The target was an acyl carrier protein from Streptomyces: MAAVASEDEGVPLTEAEEELVQRAWDLIAAALERDPKDLALENRLVEDLGCDDVALANISSALEMELDVDGVYEDIEDWETVDDVLESVLYYAEADDSDADTPTTA

The starting binder was an antibody Fv, its heavy (HC) and light (LC) chains each numbered sequentially: VH: EVQLVESGGGLVQPGGSLRLSCAASGFTFSDYEMHWVRQAPGKGLEWVASIDPDDGSTSYADSVKGRFTISADTSKNTAYLQMNSLRAEDTAVYYCARDRDEGKYFIIAFAYWGQGTLVTVSS VL: DIQMTQSPSSLSASVGDRVTITCRASQSIFYYLAWYQQKPGKAPKLLIYSAANLQSGVPSRFSGSRSGTDFTLTISSLQPEDFATYYCQQNQGTYSHFTFGQGTKVEIK

Predicted structure:
Amino acid sequence: MAAVASEDEGVPLTEAEEELVQRAWDLIAAALERDPKDLALENRLVEDLGCDDVALANISSALEMELDVDGVYEDIEDWETVDDVLESVLYYAEADDSDADTPTTA
Amino acid sequence: EVQLVESGGGLVQPGGSLRLSCAASGFTFSDYEMHWVRQAPGKGLEWVASIDPDDGSTSYADSVKGRFTISADTSKNTAYLQMNSLRAEDTAVYYCARDRDEGKYFIIAFAYWGQGTLVTVSS
Amino acid sequence: DIQMTQSPSSLSASVGDRVTITCRASQSIFYYLAWYQQKPGKAPKLLIYSAANLQSGVPSRFSGSRSGTDFTLTISSLQPEDFATYYCQQNQGTYSHFTFGQGTKVEIK
Repeated sequence: MAAVASEDEGVPLTEAEEELVQRAWDLIAAALERDPKDLALENRLVEDLGCDDVALANISSALEMELDVDGVYEDIEDWETVDDVLESVLYYAEADDSDADTPTTA
Repeated sequence: EVQLVESGGGLVQPGGSLRLSCAASGFTFSDYEMHWVRQAPGKGLEWVASIDPDDGSTSYADSVKGRFTISADTSKNTAYLQMNSLRAEDTAVYYCARDRDEGKYFIIAFAYWGQGTLVTVSS
Repeated sequence: DIQMTQSPSSLSASVGDRVTITCRASQSIFYYLAWYQQKPGKAPKLLIYSAANLQSGVPSRFSGSRSGTDFTLTISSLQPEDFATYYCQQNQGTYSHFTFGQGTKVEIK
């Protein structure tokens, strides 16, 4: 049942989501002081790009501020590669875009 | 209408040289990366080289690095592939392709292709 | 480099069958996987971009999906004009290295 759900239909990225990913890419590169053309999805944030906890916090802060997306910093400890960061941006942008089910202080 | 037309293919001996052209029309040439992809007879697709005509940056497959040079002339809306030190394994149909969108960091698909030009490297 | 393992290498199916072709990437490529159709003597034709987005003019019987590093092209009801070879292609990496799968030849019974 649940194991076969992945064979049905993929969910396309919207044009807005593609644009968001492009903007996130630029922000990650800028925070790391790298040319965006030298950044790759498989780059490991710590091992390949030299990020420490401060660098990761700076990336999350830049993404949240510039993209107006809340919650990205909560995923930092799960980030291994650049694509993990992009997955977080898409996840929290979708949560913000949903019909006003935005969590407030609980 | 986007059109890509390859030319310059032919028969050449091993060690020889050949220059391919890809004439482009129907879009702003400098806005899109251009690519060469080849297909040996009976084989699959292999990316060869890419160029960003806006800033001149290039990339190459390891199999052709040092032997092939991609270039572009924005005044002629044409990309080129200069192939030197040709080997039998370079025998293929060579396609030029343009990406779907004008993204500069990663290309999400090759939406437009020419019809290809055959290069045969044989004694 | 990123390797794309495409399977099966070939298949035979009847008109109306549901056909599934898979590609597995050797490392994460996010959503940047495309599917192409190529008929003999012709240039490849883009079917699917960004894993699941249908290119304009492509019939809706074609669809794509992603599960982690596993990608699938599905033809929901095979038609005679779908006889072709299908390739996946990834677009990622530091130096714009574009890797194609080895292809899947679909033969109509």

Every complex here was modeled, and every binding outcome was predicted from those models rather than measured.

The first step put arginine in place of HC Gly103, a CDR-H3 residue with no steady hold on the target. With this mutation, predicted binding held steady. The arginine found no lasting partner either, and the starting design remained the incumbent, the best so far.

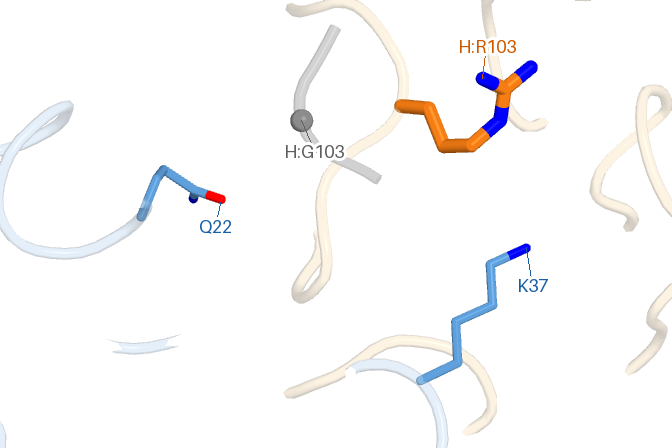
Arginine in place of HC Gly103, with target Gln22 and Lys37; the old residue is gray, the new orange and the target's blue. Each close-up shows one of several predicted models, with close polar atoms joined by dashes; only those that persist from model to model count as bonds in the text.

Next came leucine in place of LC Tyr31, histidine in place of LC Tyr32 and lysine in place of LC Thr94. The first tyrosine had rested on target Leu13 and Leu90, the second on Leu41, while the threonine grazed Lys37, Ala40 and Glu42. If I had to sum up the prediction in a word, it'd be worse, and by a lot. The variant could not be placed reliably. Disturbing the aromatic cover over those leucines may have hurt, but no single mutation could be blamed.

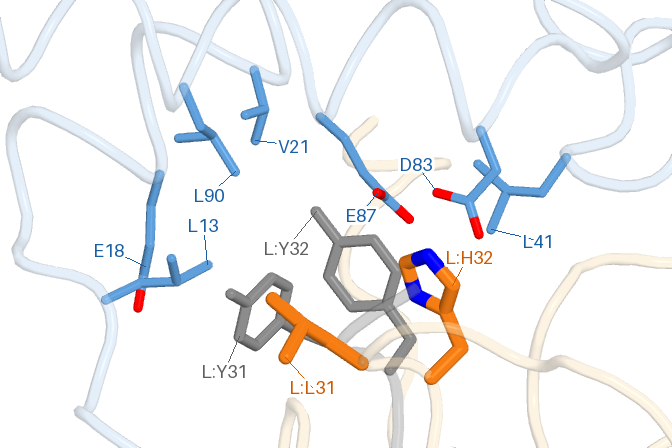
Leucine and histidine in place of LC Tyr31 and Tyr32, with target residues including Leu13, Leu41 and Leu90.

The third step put serine in place of HC Asp55, tyrosine in place of HC Phe106 and glycine in place of LC Tyr31. On the target, the aspartate had formed a salt bridge with Lys37, the phenylalanine had lain against Val21, Gln22 and Trp25, and the tyrosine against Leu13 and Leu90. One would expect this variant to bind far more weakly than the incumbent. No trustworthy pose emerged, so lost charge pairing and disrupted packing both remained possible causes.

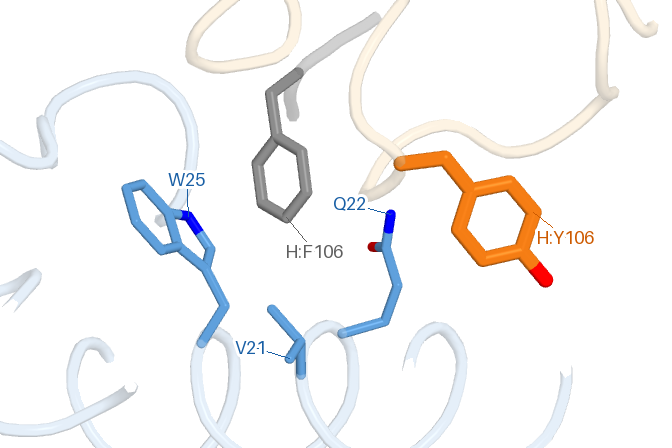
Tyrosine in place of HC Phe106, overlaid on the earlier pose, with target Val21, Gln22 and Trp25.

Then came threonine in place of LC Gly93, which made no stable target contact from CDR-L3. Introduced into the incumbent, it produced no net change in predicted binding. The threonine did not engage the target either, and was not kept.

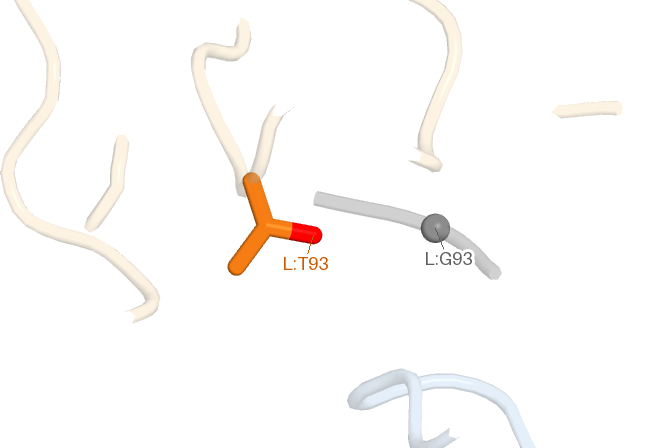
Threonine in place of LC Gly93, with the old binder overlaid on the new pose.

The fifth step put alanine in place of LC Phe30, whose ring reached from CDR-L1 to target Val21, Leu41, Asp83, Leu86, Glu87 and Leu90. With this mutation, predicted binding weakened sharply. The model no longer settled on a convincing pose. A methyl group presumably could not fill the largely hydrophobic patch that the ring had occupied.

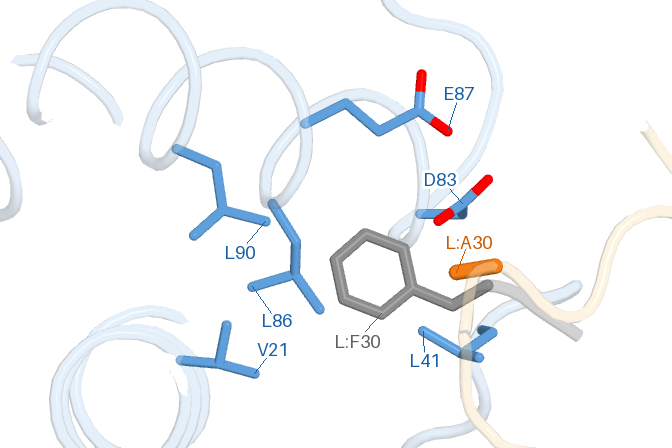
Alanine in place of LC Phe30, with target residues including Val21, Leu41, Leu86 and Leu90.

Back in CDR-H3, proline went in place of HC Phe106, the ring against target Val21, Gln22 and Trp25. In a word, the prediction was better, and this became the incumbent. Proline retained the Trp25 contact. Meanwhile, LC Phe30 traded packing on target Asp83 for a backbone hydrogen bond, and LC Gln92 settled against target Glu42. Proline restricts the backbone, so it may have steadied a useful loop shape.

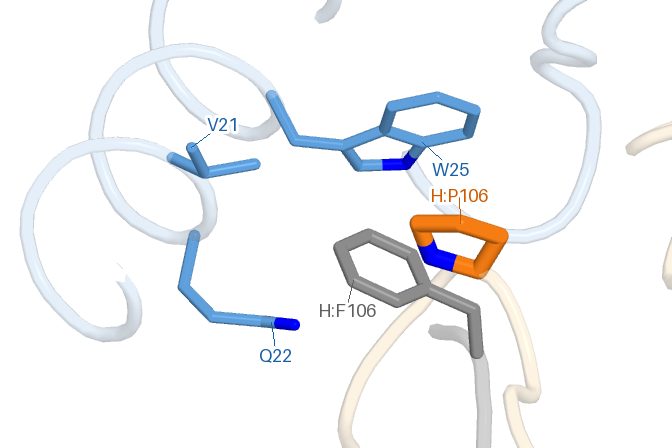
Proline in place of HC Phe106, with target Val21, Gln22 and Trp25.

The seventh step put lysine in place of LC Asn53, a CDR-L2 residue that touched target Pro12 and hydrogen-bonded to the Leu13 backbone. One would expect this variant to bind about as tightly as the incumbent, which stayed. Lysine preserved that bond and leaned on target Glu18 instead of Pro12. Any benefit was perhaps offset as HC Asp55 neared the like-charged target Asp35 and LC Phe30 lost its bond to target Asp83.

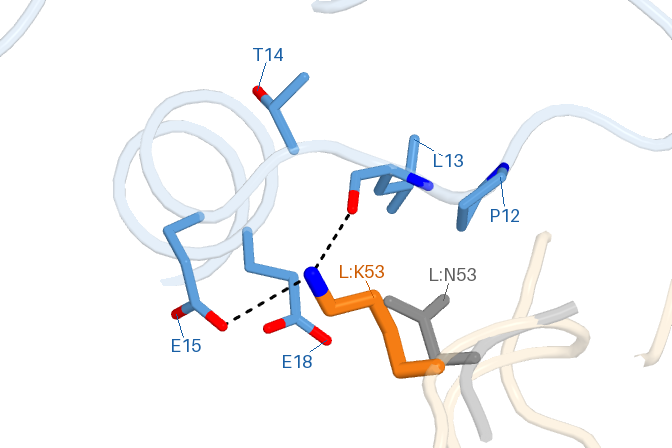
Lysine in place of LC Asn53, with target residues including Pro12, Leu13 and Glu18.

Arginine in place of HC Gly103 then returned, the glycine still lacking a steady target contact. Introduced into the proline-bearing incumbent, it produced a gain in predicted binding and was carried forward. The arginine again had no stable partner, but HC Pro106 now reached target Val21, and LC Phe30 regained its packing on target Asp83. The benefit seemed indirect, and dependent on the nearby proline.

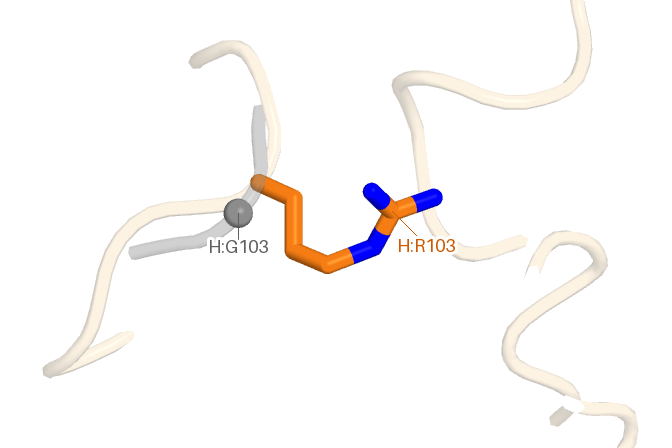
Arginine in place of HC Gly103.

The ninth step put methionine in place of LC Gln92. This CDR-L3 glutamine had bonded backbone to backbone with target Leu41, and both touched Glu42 and hydrogen-bonded to its backbone. With methionine, predicted binding weakened. The new side chain lay against target Trp25, those hydrogen bonds vanished, and HC Tyr105 lost its own packing on that tryptophan. A greasy contact was apparently poor compensation for the polar attachment.

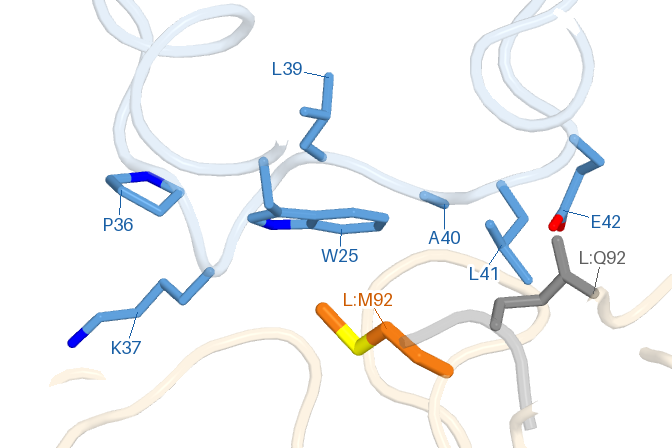
Methionine in place of LC Gln92, with target residues including Trp25, Leu41 and Glu42.

Threonine was next in place of LC Gln92, the same partner of target Leu41 and Glu42. My one word for this prediction would be worse. Threonine kept the backbone bond to Leu41 and nestled against it, but let go of Glu42. HC Tyr105 gained a backbone bond to target Gln22, while HC Pro106 left target Val21 and LC Phe30 lost its bond to target Asp83. The losses probably outweighed the gains.

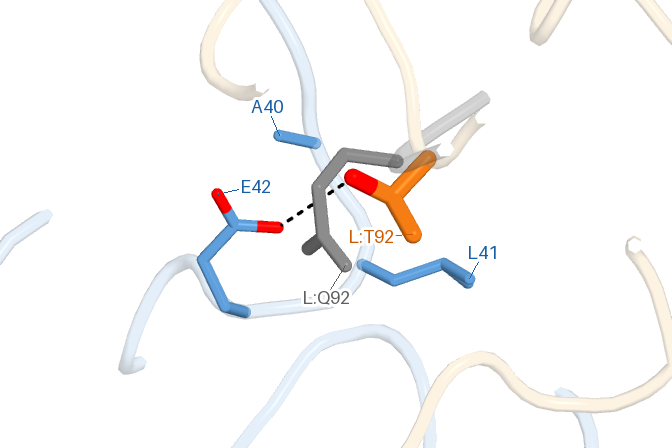
Threonine in place of LC Gln92, with target Ala40, Leu41 and Glu42.

The eleventh step combined lysine in place of LC Asn53, glutamate in place of LC Gln55 and threonine in place of LC Gln92. The asparagine had engaged target Pro12 and Leu13, LC Gln55 had no steady partner, and LC Gln92 had held target Leu41 and Glu42. One would expect this variant to bind more tightly than the incumbent, and all three mutations were carried forward.

The lysine maintained the Leu13 backbone bond, and the glutamate made no lasting contact. Threonine held Leu41 as it had alone, but now also hydrogen-bonded to Glu42, while LC Tyr32 reached target Leu86. Keeping Glu42 engaged may have helped, although no mutation could claim the credit individually.

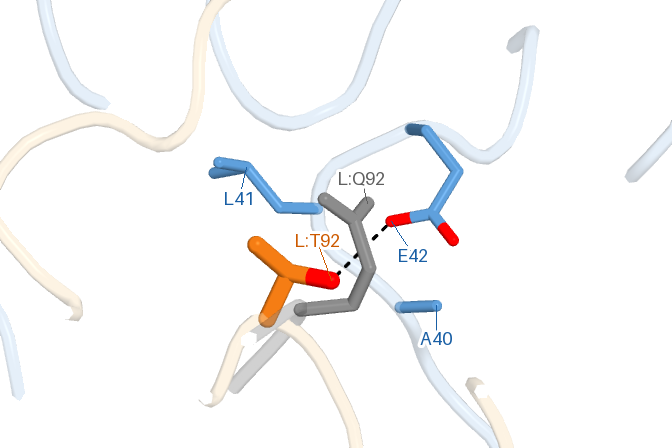
Threonine in place of LC Gln92 in the combined variant, with target Ala40, Leu41 and Glu42.

Then came proline in place of HC Lys104, with serines in place of LC Asn91 and LC Thr94. The lysine had rested on target Gln22, the asparagine had no stable contact, and the threonine had touched target Lys37 and bonded to its backbone. Introduced into the incumbent, these produced a large loss in predicted binding. Neither HC Pro104 nor LC Ser91 held the target, and LC Ser94 lay against target Ala40. Losing the old contacts plausibly cost more than a new salt bridge from LC Lys53 to target Glu18 repaid.

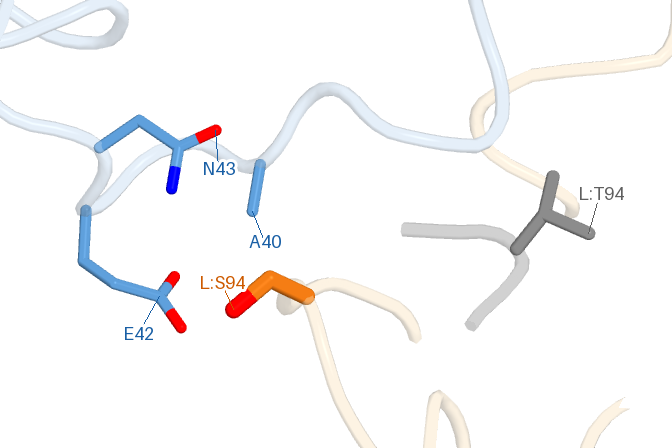
Serine in place of LC Thr94, the old binder overlaid on the new pose, with target Ala40, Glu42 and Asn43.

The thirteenth step put alanine in place of LC Tyr32, which had covered target Leu41 and Leu86. With this mutation, predicted binding held steady, and the incumbent stayed. Alanine only brushed Leu41, but HC Pro106 picked up target Val21 and Leu41, and HC Tyr105 packed against target Trp25. The heavy chain seemed to make up for the missing ring.

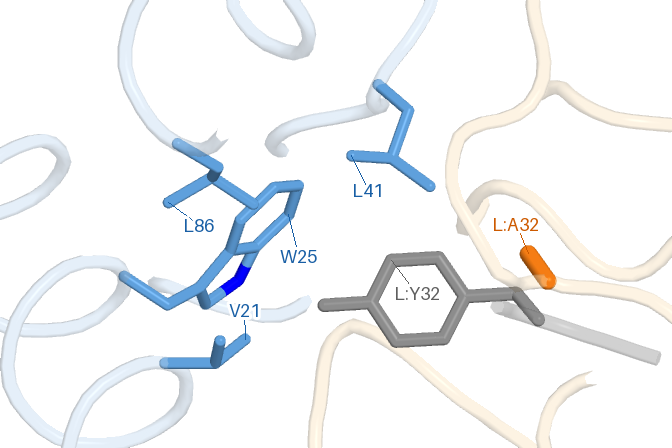
Alanine in place of LC Tyr32, with target Val21, Trp25, Leu41 and Leu86.

Proline in place of HC Lys104, the neighbor of target Gln22, was then tried alone. Summed up briefly, the prediction was much worse. Proline scarcely reached Gln22, LC Tyr32 left target Leu86, and LC Ser50 lost its hydrogen bond to target Glu18. Either the long side chain mattered or proline distorted the loop here, and this mutation could have accounted for the twelfth step's loss.

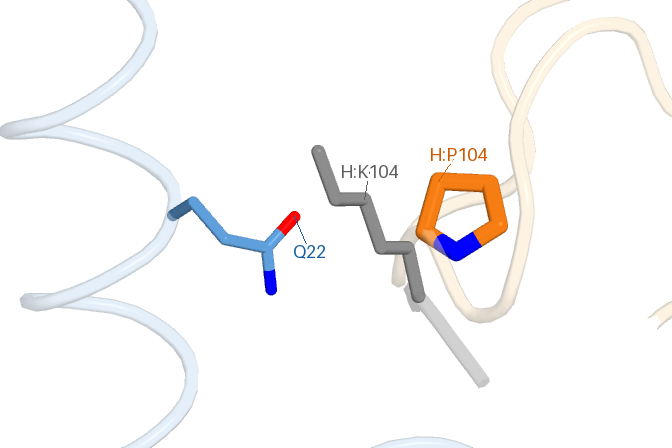
Proline in place of HC Lys104, with target Gln22.

The fifteenth step put serine in place of LC Thr92, which had packed against target Leu41, bonded to its backbone and hydrogen-bonded to Glu42. One would expect this variant to bind more weakly than the incumbent. Yet serine kept all those interactions. LC Tyr32 lost target Leu86 while LC Lys53 gained a salt bridge to target Glu18, so the contacts gave no clear explanation. Perhaps threonine's methyl group had helped hold the local shape.

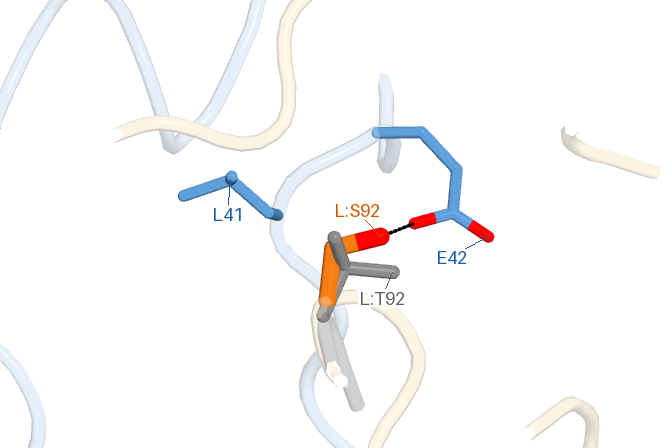
Serine in place of LC Thr92, with target Leu41 and Glu42.

The best design overall came from the eleventh step, carrying HC Arg103 and Pro106 with LC Lys53, Glu55 and Thr92. It was predicted to bind far better than the start, with moderate confidence in the modeled interface. Its sequence was: VH: EVQLVESGGGLVQPGGSLRLSCAASGFTFSDYEMHWVRQAPGKGLEWVASIDPDDGSTSYADSVKGRFTISADTSKNTAYLQMNSLRAEDTAVYYCARDRDERKYPIIAFAYWGQGTLVTVSS VL: DIQMTQSPSSLSASVGDRVTITCRASQSIFYYLAWYQQKPGKAPKLLIYSAAKLESGVPSRFSGSRSGTDFTLTISSLQPEDFATYYCQQNTGTYSHFTFGQGTKVEIK

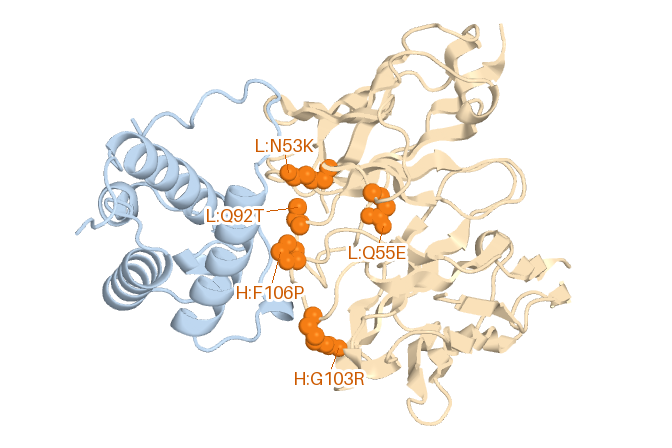
The whole final complex, target pale blue and binder pale orange, with side chains that differ from the start as orange spheres.

So what did this target want? The predictions favored a large hydrophobic ring at LC 30, over target Val21, Leu41, Leu86 and Leu90, whereas the ring at LC 32 was dispensable. In CDR-H3 they favored proline at HC 106 against target Trp25, arginine at HC 103 once that proline was present, and lysine at HC 104 beside target Gln22. At LC 92 they preferred a polar residue engaging target Leu41 and Glu42: glutamine, or threonine when accompanied by LC Lys53 and Glu55. The best model also retained salt bridges from HC Asp52 and Asp55 to target Lys37 and from LC Arg66 to target Glu87, though none was tested alone.

The predictions argued against alanine at LC 30, proline at HC 104, and methionine or serine at LC 92. More tentatively, they favored keeping LC Tyr31 against target Leu13, since both combinations that replaced it fared far worse.